Q: The target is a Choice-of-anchor D domain-containing protein from Flavobacterium: MVQSGFVSLPFTEDDSTTIEDVTSLTISNYGTTALTVSVNGVPRTVPAFNADIGVPFGSFNIPGDGTATAKLEIKFAFVGGTGNAILDYRKLIHPLNC

The starting antibody Fv, numbered sequentially along each chain, is: VH: QVQLQESGPGLVKPSETLSLTCTVSGFSDSWYQIHWVRQAPGKGLEWLGVIWPRGRTRYNTPFTSRLTISVDTSKNQFSLKLSSVTAADTAVYYCARRQSQAFDHWGQGTLVTVSS VL: EIVLTQSPDFQSVTPKEKVTITCRASQSVFHLLHWYQQKPDQSPKLLIKHISESVSGIPSRFSGSGSGTDFTLTINSLEAEDAATYYCQQRFGFLATFGQGTKLEIK

In silico complex, binder last:
């Protein structure tokens, strides 16, 4: 039997977190400044809202791998050092003995 | 292993500047924040401010006019200066690291007494 | 400004009992609610992060729960070494605040 949790962490400044037992995540950039998210050292750009070119707020997703959970080291870097992003992730609460 | 150690004079006269150093060792990466927290005798914990690795600072509102936090990356040292002190500034002063959203490492603390 | 109010301020407890300490926030704090233990003449030690996540090296008798504005630290079978002051802590952006503390003493 597997129970799934949900965690929501806001980020308004350059910061980092290490999250464990992750099955999936979404990072949403609700601010007007660009965000680079580095997940285990791999950078990804999460664009901000930009009405001038029709870009809605950006998001970045890591779906579950279907076989295991992940430990993720995530660094948030905003242009100018501040912003408005949310990390939402699912995790195992009582993981199976694998 | 990350270790933090506060140092500085234990006695400061009223109206003078309190000056402390936090020496940090055991860093394996540069993505961290150093916070200063104090605790008056018999009282709770009070957050003072934060410095990011590249020197950016933020201060708790009551301290914005008196508090300076700085870093010397060549010495892995973080400094706190609190000007115009009074007896109300008597406290144990801690530096703490924030990584993974919480204060996971604390120094031992250093008592600073403000007295004539 | 988010205010954290802990209850009780003080509790005299018997070993092996279950103890609960509450923390109420004046506004929602997402999952940015953490618990610390401070023994006399020691620096604070992180017990629980993100409401309910365990911390390496912390005995399993410590657990956290809650959501929204109401949070609880539970010690399922109190031991004598658990006599200490406990603080909840939140952050909003870069600003951190602590509850006023809850002191546990052993009867």
């Amino acid at each position: 039997m597997v129970q799934s949790g949900f965690v929501s962490l806001p980020f308004t400044e350059d910061d980092s977190t290490t999250i464990e037992d992750v099955t999936s995540l979404t990072i949403s950039n609700y601010g007007t400044t660009a965000l680079t998210v580095s997940v285990n050292g791999v950078p990804r750009t999460v664009p901000a809202f930009n009405a001038d070119i029709g870009v809605p707020f950006g998001s970045f997703n890591i779906p579950g791998d279907g076989t295991a959970t992940a430990k993720l080291e995530i660094k948030f870097a905003f242009v100018g050092g501040t912003g408005n992003a949310i990390l939402d992730y699912r995790k195992l609460i009582h993981p199976l003995n694998c | 292993q990350v270790q933090l150690q506060e140092s500085g004079p234990g006695l400061v006269k009223p109206s003078e500047t309190l000056s402390l150093t936090c020496t940090v060792s055991g860093f394996s990466d540069s993505w961290y924040q150093i916070h200063w927290v104090r605790q008056a005798p018999g009282k709770g914990l009070e957050w003072l401010g934060v410095i990011w690795p590249r020197g950016r600072t933020r201060y708790n509102t009551p301290f914005t006019s008196r508090l300076t936090i700085s870093v010397d990356t060549s010495k892995n040292q973080f400094s706190l200066k609190l000007s115009s002190v009074t007896a109300a500034d008597t406290a144990v002063y801690y530096c703490a690291r924030r990584q993974s959203q919480a204060f996971d490492h604390w120094g031992q603390g250093t008592l600073v007494t403000v007295s004539s | 400004e988010i205010v954290l109010t802990q209850s009780p301020d003080f509790q005299s407890v018997t070993p092996k009992e279950k103890v609960t300490i509450t923390c109420r926030a004046s506004q929602s704090v997402f999952h940015l609610l953490h618990w610390y233990q401070q023994k006399p003449d020691q620096s604070p030690k992180l017990l629980i992060k993100h409401i309910s996540e365990s911390v390496s090296g912390i005995p399993s008798r410590f657990s956290g729960s809650g959501s929204g504005t109401d949070f609880t630290l539970t010690i399922n079978s109190l031991e004598a070494e658990d006599a200490a002051t406990y603080y909840c802590q939140q952050r909003f952006g870069f600003l951190a605040t602590f509850g006023q503390g809850t002191k546990l003493e052993i009867k």

A: All structures and outcomes here are computed predictions, not measurements.

Q: What does the first step, heavy Arg58Ser, do?

A: It is predicted to be tolerated, ranking about level with the start. The arginine only grazes target Thr82, and serine makes no lasting contact, so there seems little to lose. The start remains the template, the best design so far, on which the next edit is made.

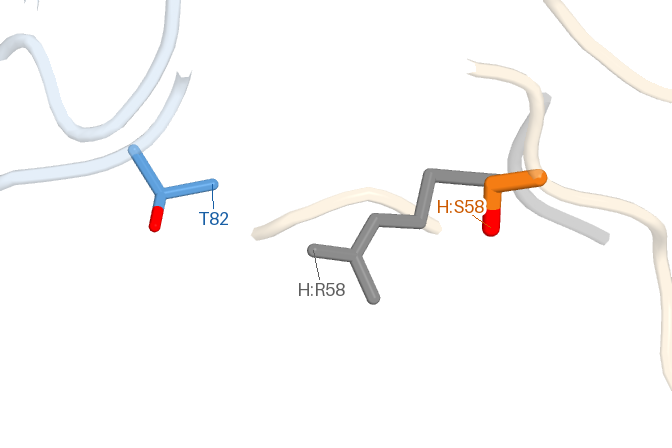
Heavy Arg58Ser beside target Thr82, with the old side chain gray, the new one orange and target residues blue. The close-ups each come from a single predicted structure, whose polar contacts are dashed; the text counts only contacts that most of the models share.

Q: What about light Arg91Thr?

A: It comes out far ahead in the prediction and becomes the template. The arginine's salt bridge to target Asp15 goes, and threonine has no stable contact of its own. However, heavy Gln101 gains hydrogen bonds to target Asp15 and the Ser16 backbone, and the backbone of heavy Trp31 also bonds to Ser16. Heavy Arg98 already pairs with Asp15, so a second arginine may crowd that site and keep better partners away.

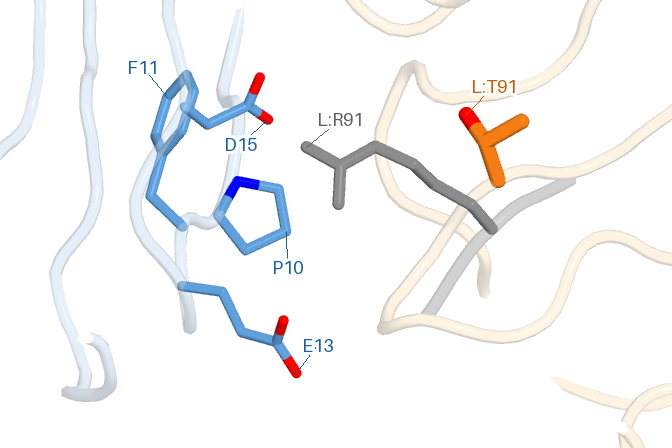
Light Arg91Thr with target Pro10, Phe11, Glu13 and Asp15.

Q: And heavy Gln101His, in CDR-H3?

A: It ranks lower and is dropped. Glutamine hydrogen-bonds to target Asp15, Thr17 and the Ser16 backbone. Histidine still rests against target Phe11 but bonds to the Pro10 backbone instead. A flexible amide probably fits this polar stretch of strand better than a rigid ring.

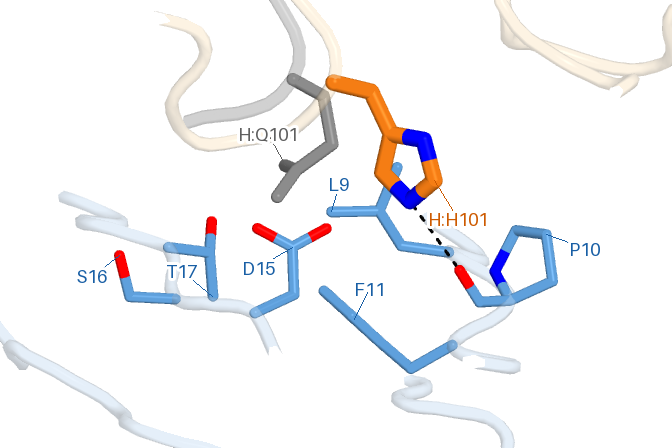
Heavy Gln101His with target Pro10, Phe11 and Asp15 to Thr17.

Q: How does heavy Arg56Ile fare?

A: It is predicted to bind more weakly, so arginine stays. In CDR-H2, the long arginine side chain lies against Gly81 in a target loop. Isoleucine holds no contact, perhaps because it is too short to reach.

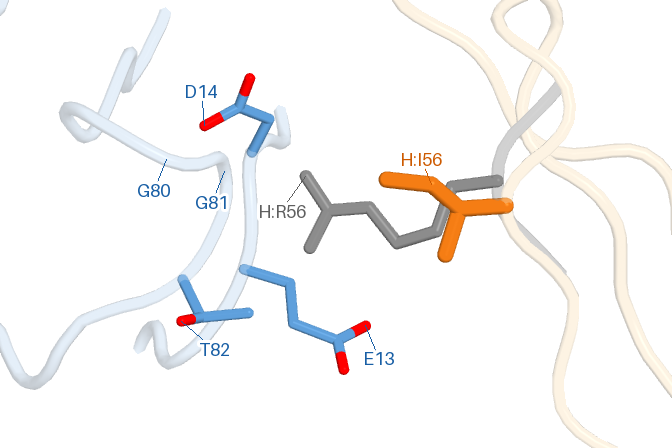
Heavy Arg56Ile with target Glu13, Asp14 and Gly80 to Thr82.

Q: Suppose heavy Arg98Lys, heavy Ser100Lys and light Phe92Trp come together?

A: They are predicted to be severely damaging, and none is kept. In the template, heavy Arg98 forms a salt bridge with target Asp15, heavy Ser100 touches target Thr17 and bonds to the Thr18 backbone, and light Phe92 sits against target Pro10. The variant cannot be placed reliably on the target, so its contacts cannot explain the loss.

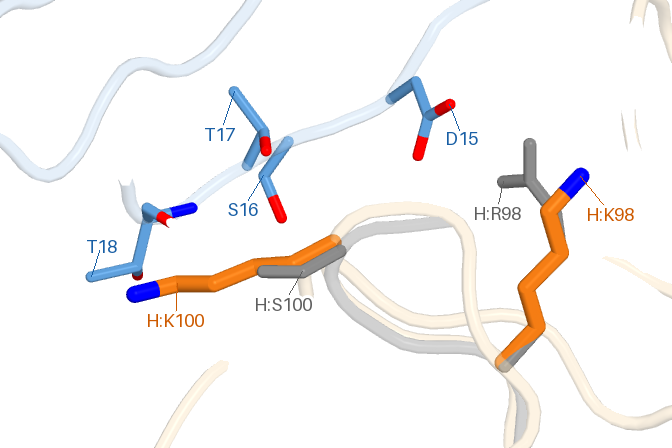
Heavy Ser100Lys and Arg98Lys, laid onto the template's pose, with target Asp15 to Thr18.

Q: What of heavy Arg58Glu with light Gly93Pro and Phe94Leu?

A: This step ranks far lower, leaving the template unchanged. In this template, heavy Arg58 forms a salt bridge with target Glu13, and light Phe94 leans on the same residue. Glutamate loses the bridge, leucine only skims Glu13, and proline loses glycine's faint touch on target Thr12. Heavy Gln101 also trades its bonds to target Asp15 and Ser16 for the Pro10 backbone. Charge repulsion or a stiffened CDR-L3 could be responsible, but the edits cannot be separated here.

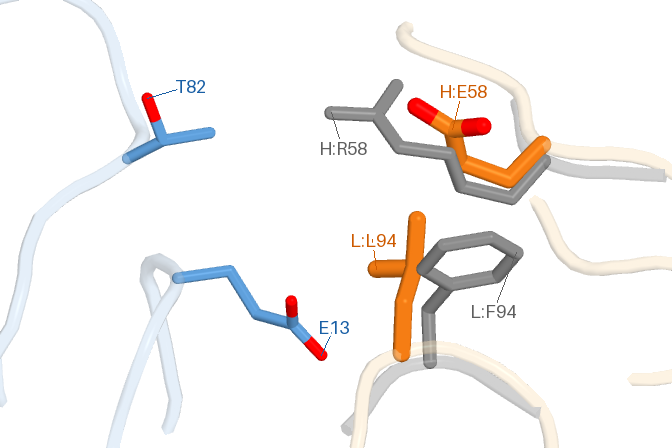
Light Phe94Leu and heavy Arg58Glu with target Glu13 and Thr82.

Q: And heavy Arg98Lys and Gln101His with light His31Tyr?

A: The variant comes out far behind in the prediction and is set aside. Lysine hardly reaches target Asp15, losing the salt bridge, and heavy His101 again lacks glutamine's bonds along the strand. Light Tyr31 lies against target Ser8, whereas histidine touches Val7 and bonds to the Ser8 backbone. Heavy Gln101His alone costs less, so the other edits probably add to the damage.

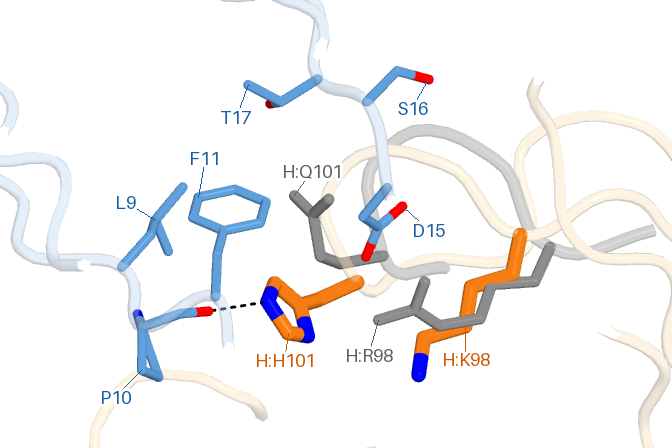
Heavy Gln101His and Arg98Lys with target Leu9 to Phe11 and Asp15 to Thr17.

Q: What happens with heavy Gln101Asp plus light Phe30Ser and His31Tyr?

A: The design is predicted to bind much more weakly, and the template stands. Aspartate gives up glutamine's hydrogen bonds and only brushes target Leu9 and Thr17. Serine loses phenylalanine's packing against target Ser8 and Pro10, while tyrosine rests on Val7. The binder shifts, parting heavy Arg98 from target Asp15 and light Leu32 from target Pro10. An acid near Asp15 and a missing aromatic ring are both plausible causes.

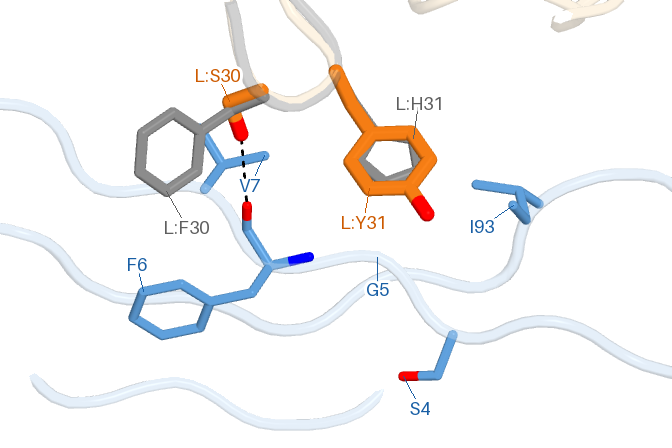
Light His31Tyr and Phe30Ser with target Ser4 to Val7 and Ile93, the old binder laid onto the new pose.

Q: What does heavy Trp31Glu do?

A: It is predicted to be damaging and is not carried forward. This CDR-H1 tryptophan spreads across target Asp15, Ser16, Lys75, Phe76 and Ala77. Of these, glutamate keeps only Lys75, and it brings a negative charge close to target Asp14. Lost packing and repulsion probably both contribute.

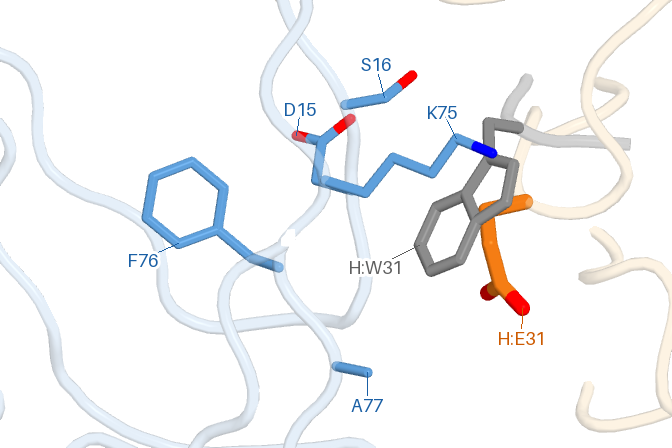
Heavy Trp31Glu with target Asp15, Ser16 and Lys75 to Ala77.

Q: And heavy Arg98Tyr?

A: It ranks far lower, so arginine remains. Tyrosine lies against target Asp15 but cannot form a salt bridge, and heavy Trp31 slips off target Asp15 and Phe76. As a lone edit, this is the clearest sign that the charge pairing at Asp15 matters.

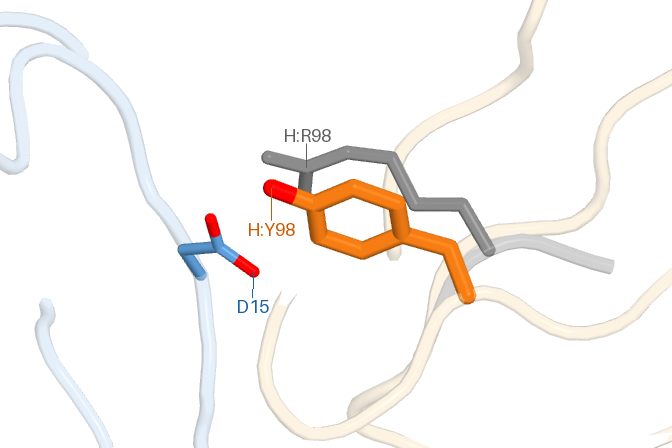
Heavy Arg98Tyr beside target Asp15.

Q: How about heavy Trp52Tyr?

A: It is predicted to be advantageous and joins the template. Tyrosine keeps the CDR-H2 packing against target Glu13 but loses tryptophan's hydrogen bond to the Asp14 backbone, which heavy Gln33 picks up. Heavy Trp31 moves its packing toward Asp14, and heavy Gln101 releases target Asp15. The smaller ring may let its neighbors settle better, though these mixed changes give no clear explanation.

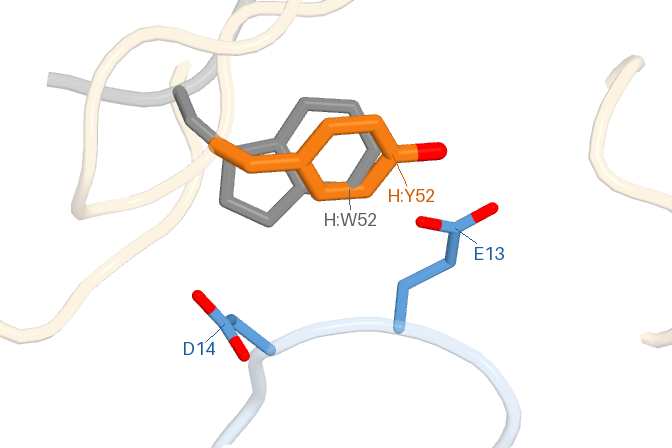
Heavy Trp52Tyr with target Glu13 and Asp14.

Q: What follows from heavy Tyr52Phe and Gln99His with light His31Leu?

A: The variant is predicted to bind more tightly, and all three edits enter the template. Phenylalanine stays against target Glu13, now joined by light Phe94. Heavy His99 keeps glutamine's hydrogen bond to target Ser16, bonds to Thr18 as well, and rests on Ser16 and Thr17. Light position 31 moves from target Val7 to Leu9, a natural hydrophobic partner for leucine. This step alone cannot assign the credit.

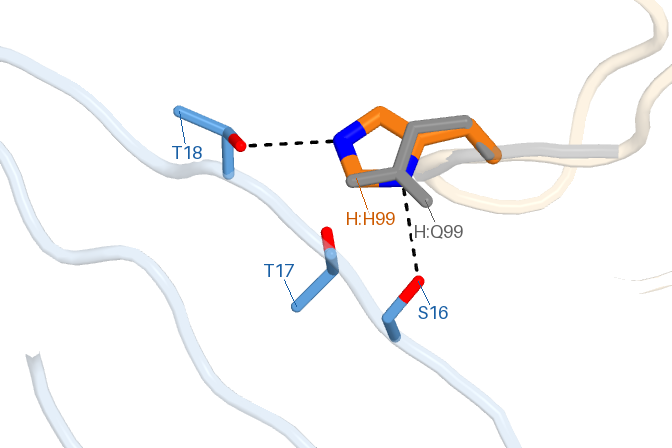
Heavy Gln99His with target Ser16, Thr17 and Thr18.

Q: What does light Phe94Tyr do?

A: It ranks about the same, and the template keeps phenylalanine. Either ring lies against target Glu13, and the added hydroxyl finds no evident partner on the target.

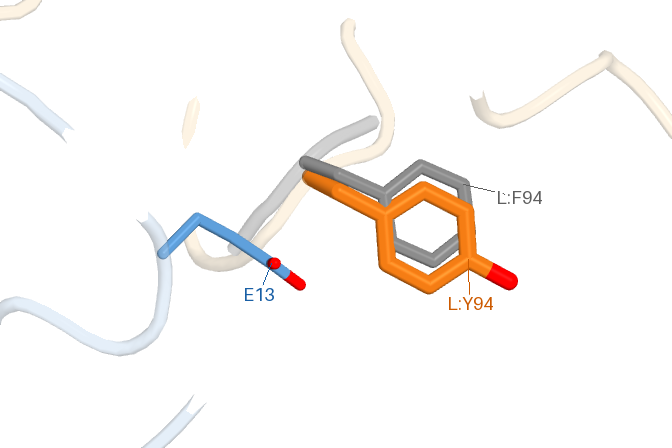
Light Phe94Tyr beside target Glu13.

Q: And heavy Phe52Pro?

A: It comes out far behind in the prediction and is discarded. Proline loses the packing against target Glu13 that tryptophan, tyrosine and phenylalanine all provide. Heavy Pro53 also leaves target Asp14, and heavy Arg56 loses its salt bridge to Glu13 and its contact with target Gly81. Besides removing the aromatic ring, proline probably distorts CDR-H2.

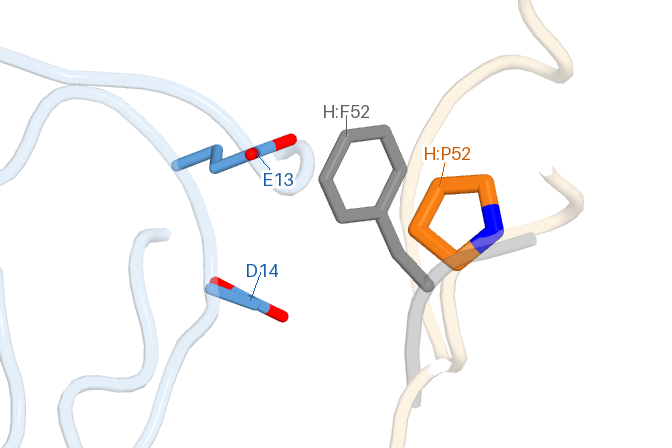
Heavy Phe52Pro with target Glu13 and Asp14.

Q: How does light Phe94Val compare?

A: It is predicted to be tolerated, with no real gain, so the template is unchanged. Valine gives up the ring's contact with target Glu13, which suggests that this contact contributes little.

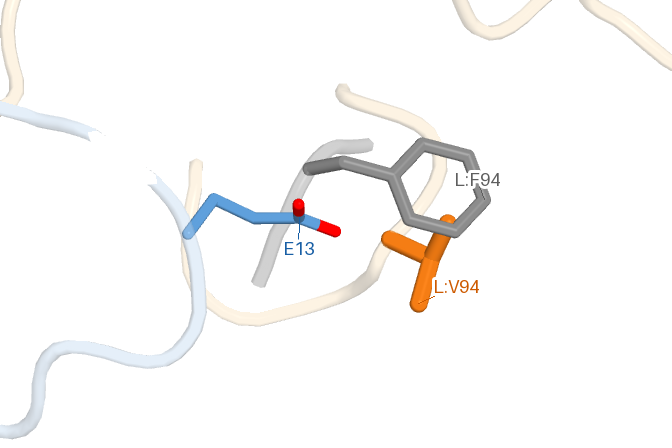
Light Phe94Val beside target Glu13.

Q: What about heavy His99Gln?

A: It comes out about level in the prediction, and histidine stays. Glutamine retains only the hydrogen bond to target Ser16, so histidine's extra contacts with Thr17 and Thr18 appear to add little. The earlier joint gain therefore more likely comes from heavy Tyr52Phe, light His31Leu or both.

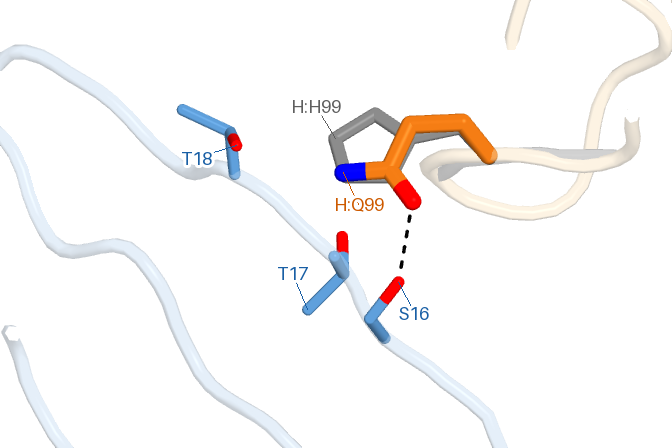
Heavy His99Gln with target Ser16, Thr17 and Thr18.

Q: Which design is best overall?

A: The current template, which ranks far higher than the start. It carries heavy Trp52Phe and Gln99His with light His31Leu and Arg91Thr: VH: QVQLQESGPGLVKPSETLSLTCTVSGFSDSWYQIHWVRQAPGKGLEWLGVIFPRGRTRYNTPFTSRLTISVDTSKNQFSLKLSSVTAADTAVYYCARRHSQAFDHWGQGTLVTVSS VL: EIVLTQSPDFQSVTPKEKVTITCRASQSVFLLLHWYQQKPDQSPKLLIKHISESVSGIPSRFSGSGSGTDFTLTINSLEAEDAATYYCQQTFGFLATFGQGTKLEIK

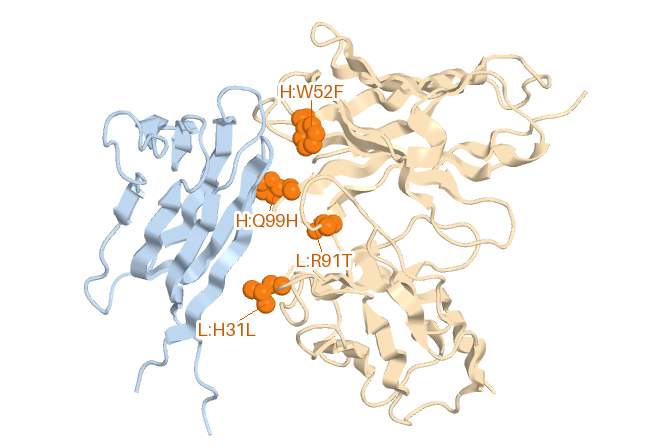
The whole final complex, with the target pale blue, the binder pale orange and side chains that differ from the start as orange spheres.

Q: So what does this target want from a binder?

A: The predictions favor well-placed arginines and aromatic rings around the target's acidic Glu13, Asp14 and Asp15. At Asp15 they favor heavy Arg98, with a small, neutral threonine at light 91 in place of another arginine. They also favor a broad tryptophan at heavy 31, a ring at heavy 52 against Glu13, preferably phenylalanine or tyrosine, and a long arginine at heavy 56 reaching target Glu13 and Gly81.

Along the target's Leu9 to Phe11 strand, the best design places hydrophobic light Leu31, Leu32 and Phe92, though none is tested alone, together with heavy Gln101, which is preferred to histidine. There is more freedom at light 94, which accepts tyrosine or valine, and at heavy 99, which accepts glutamine or histidine.

The predictions disfavor tyrosine at heavy 98, proline at heavy 52, isoleucine at heavy 56 and glutamate at heavy 31. On the weaker evidence of combined edits, they also argue against lysine at heavy 98 and acids at heavy 58 or 101, near a surface that is already negative.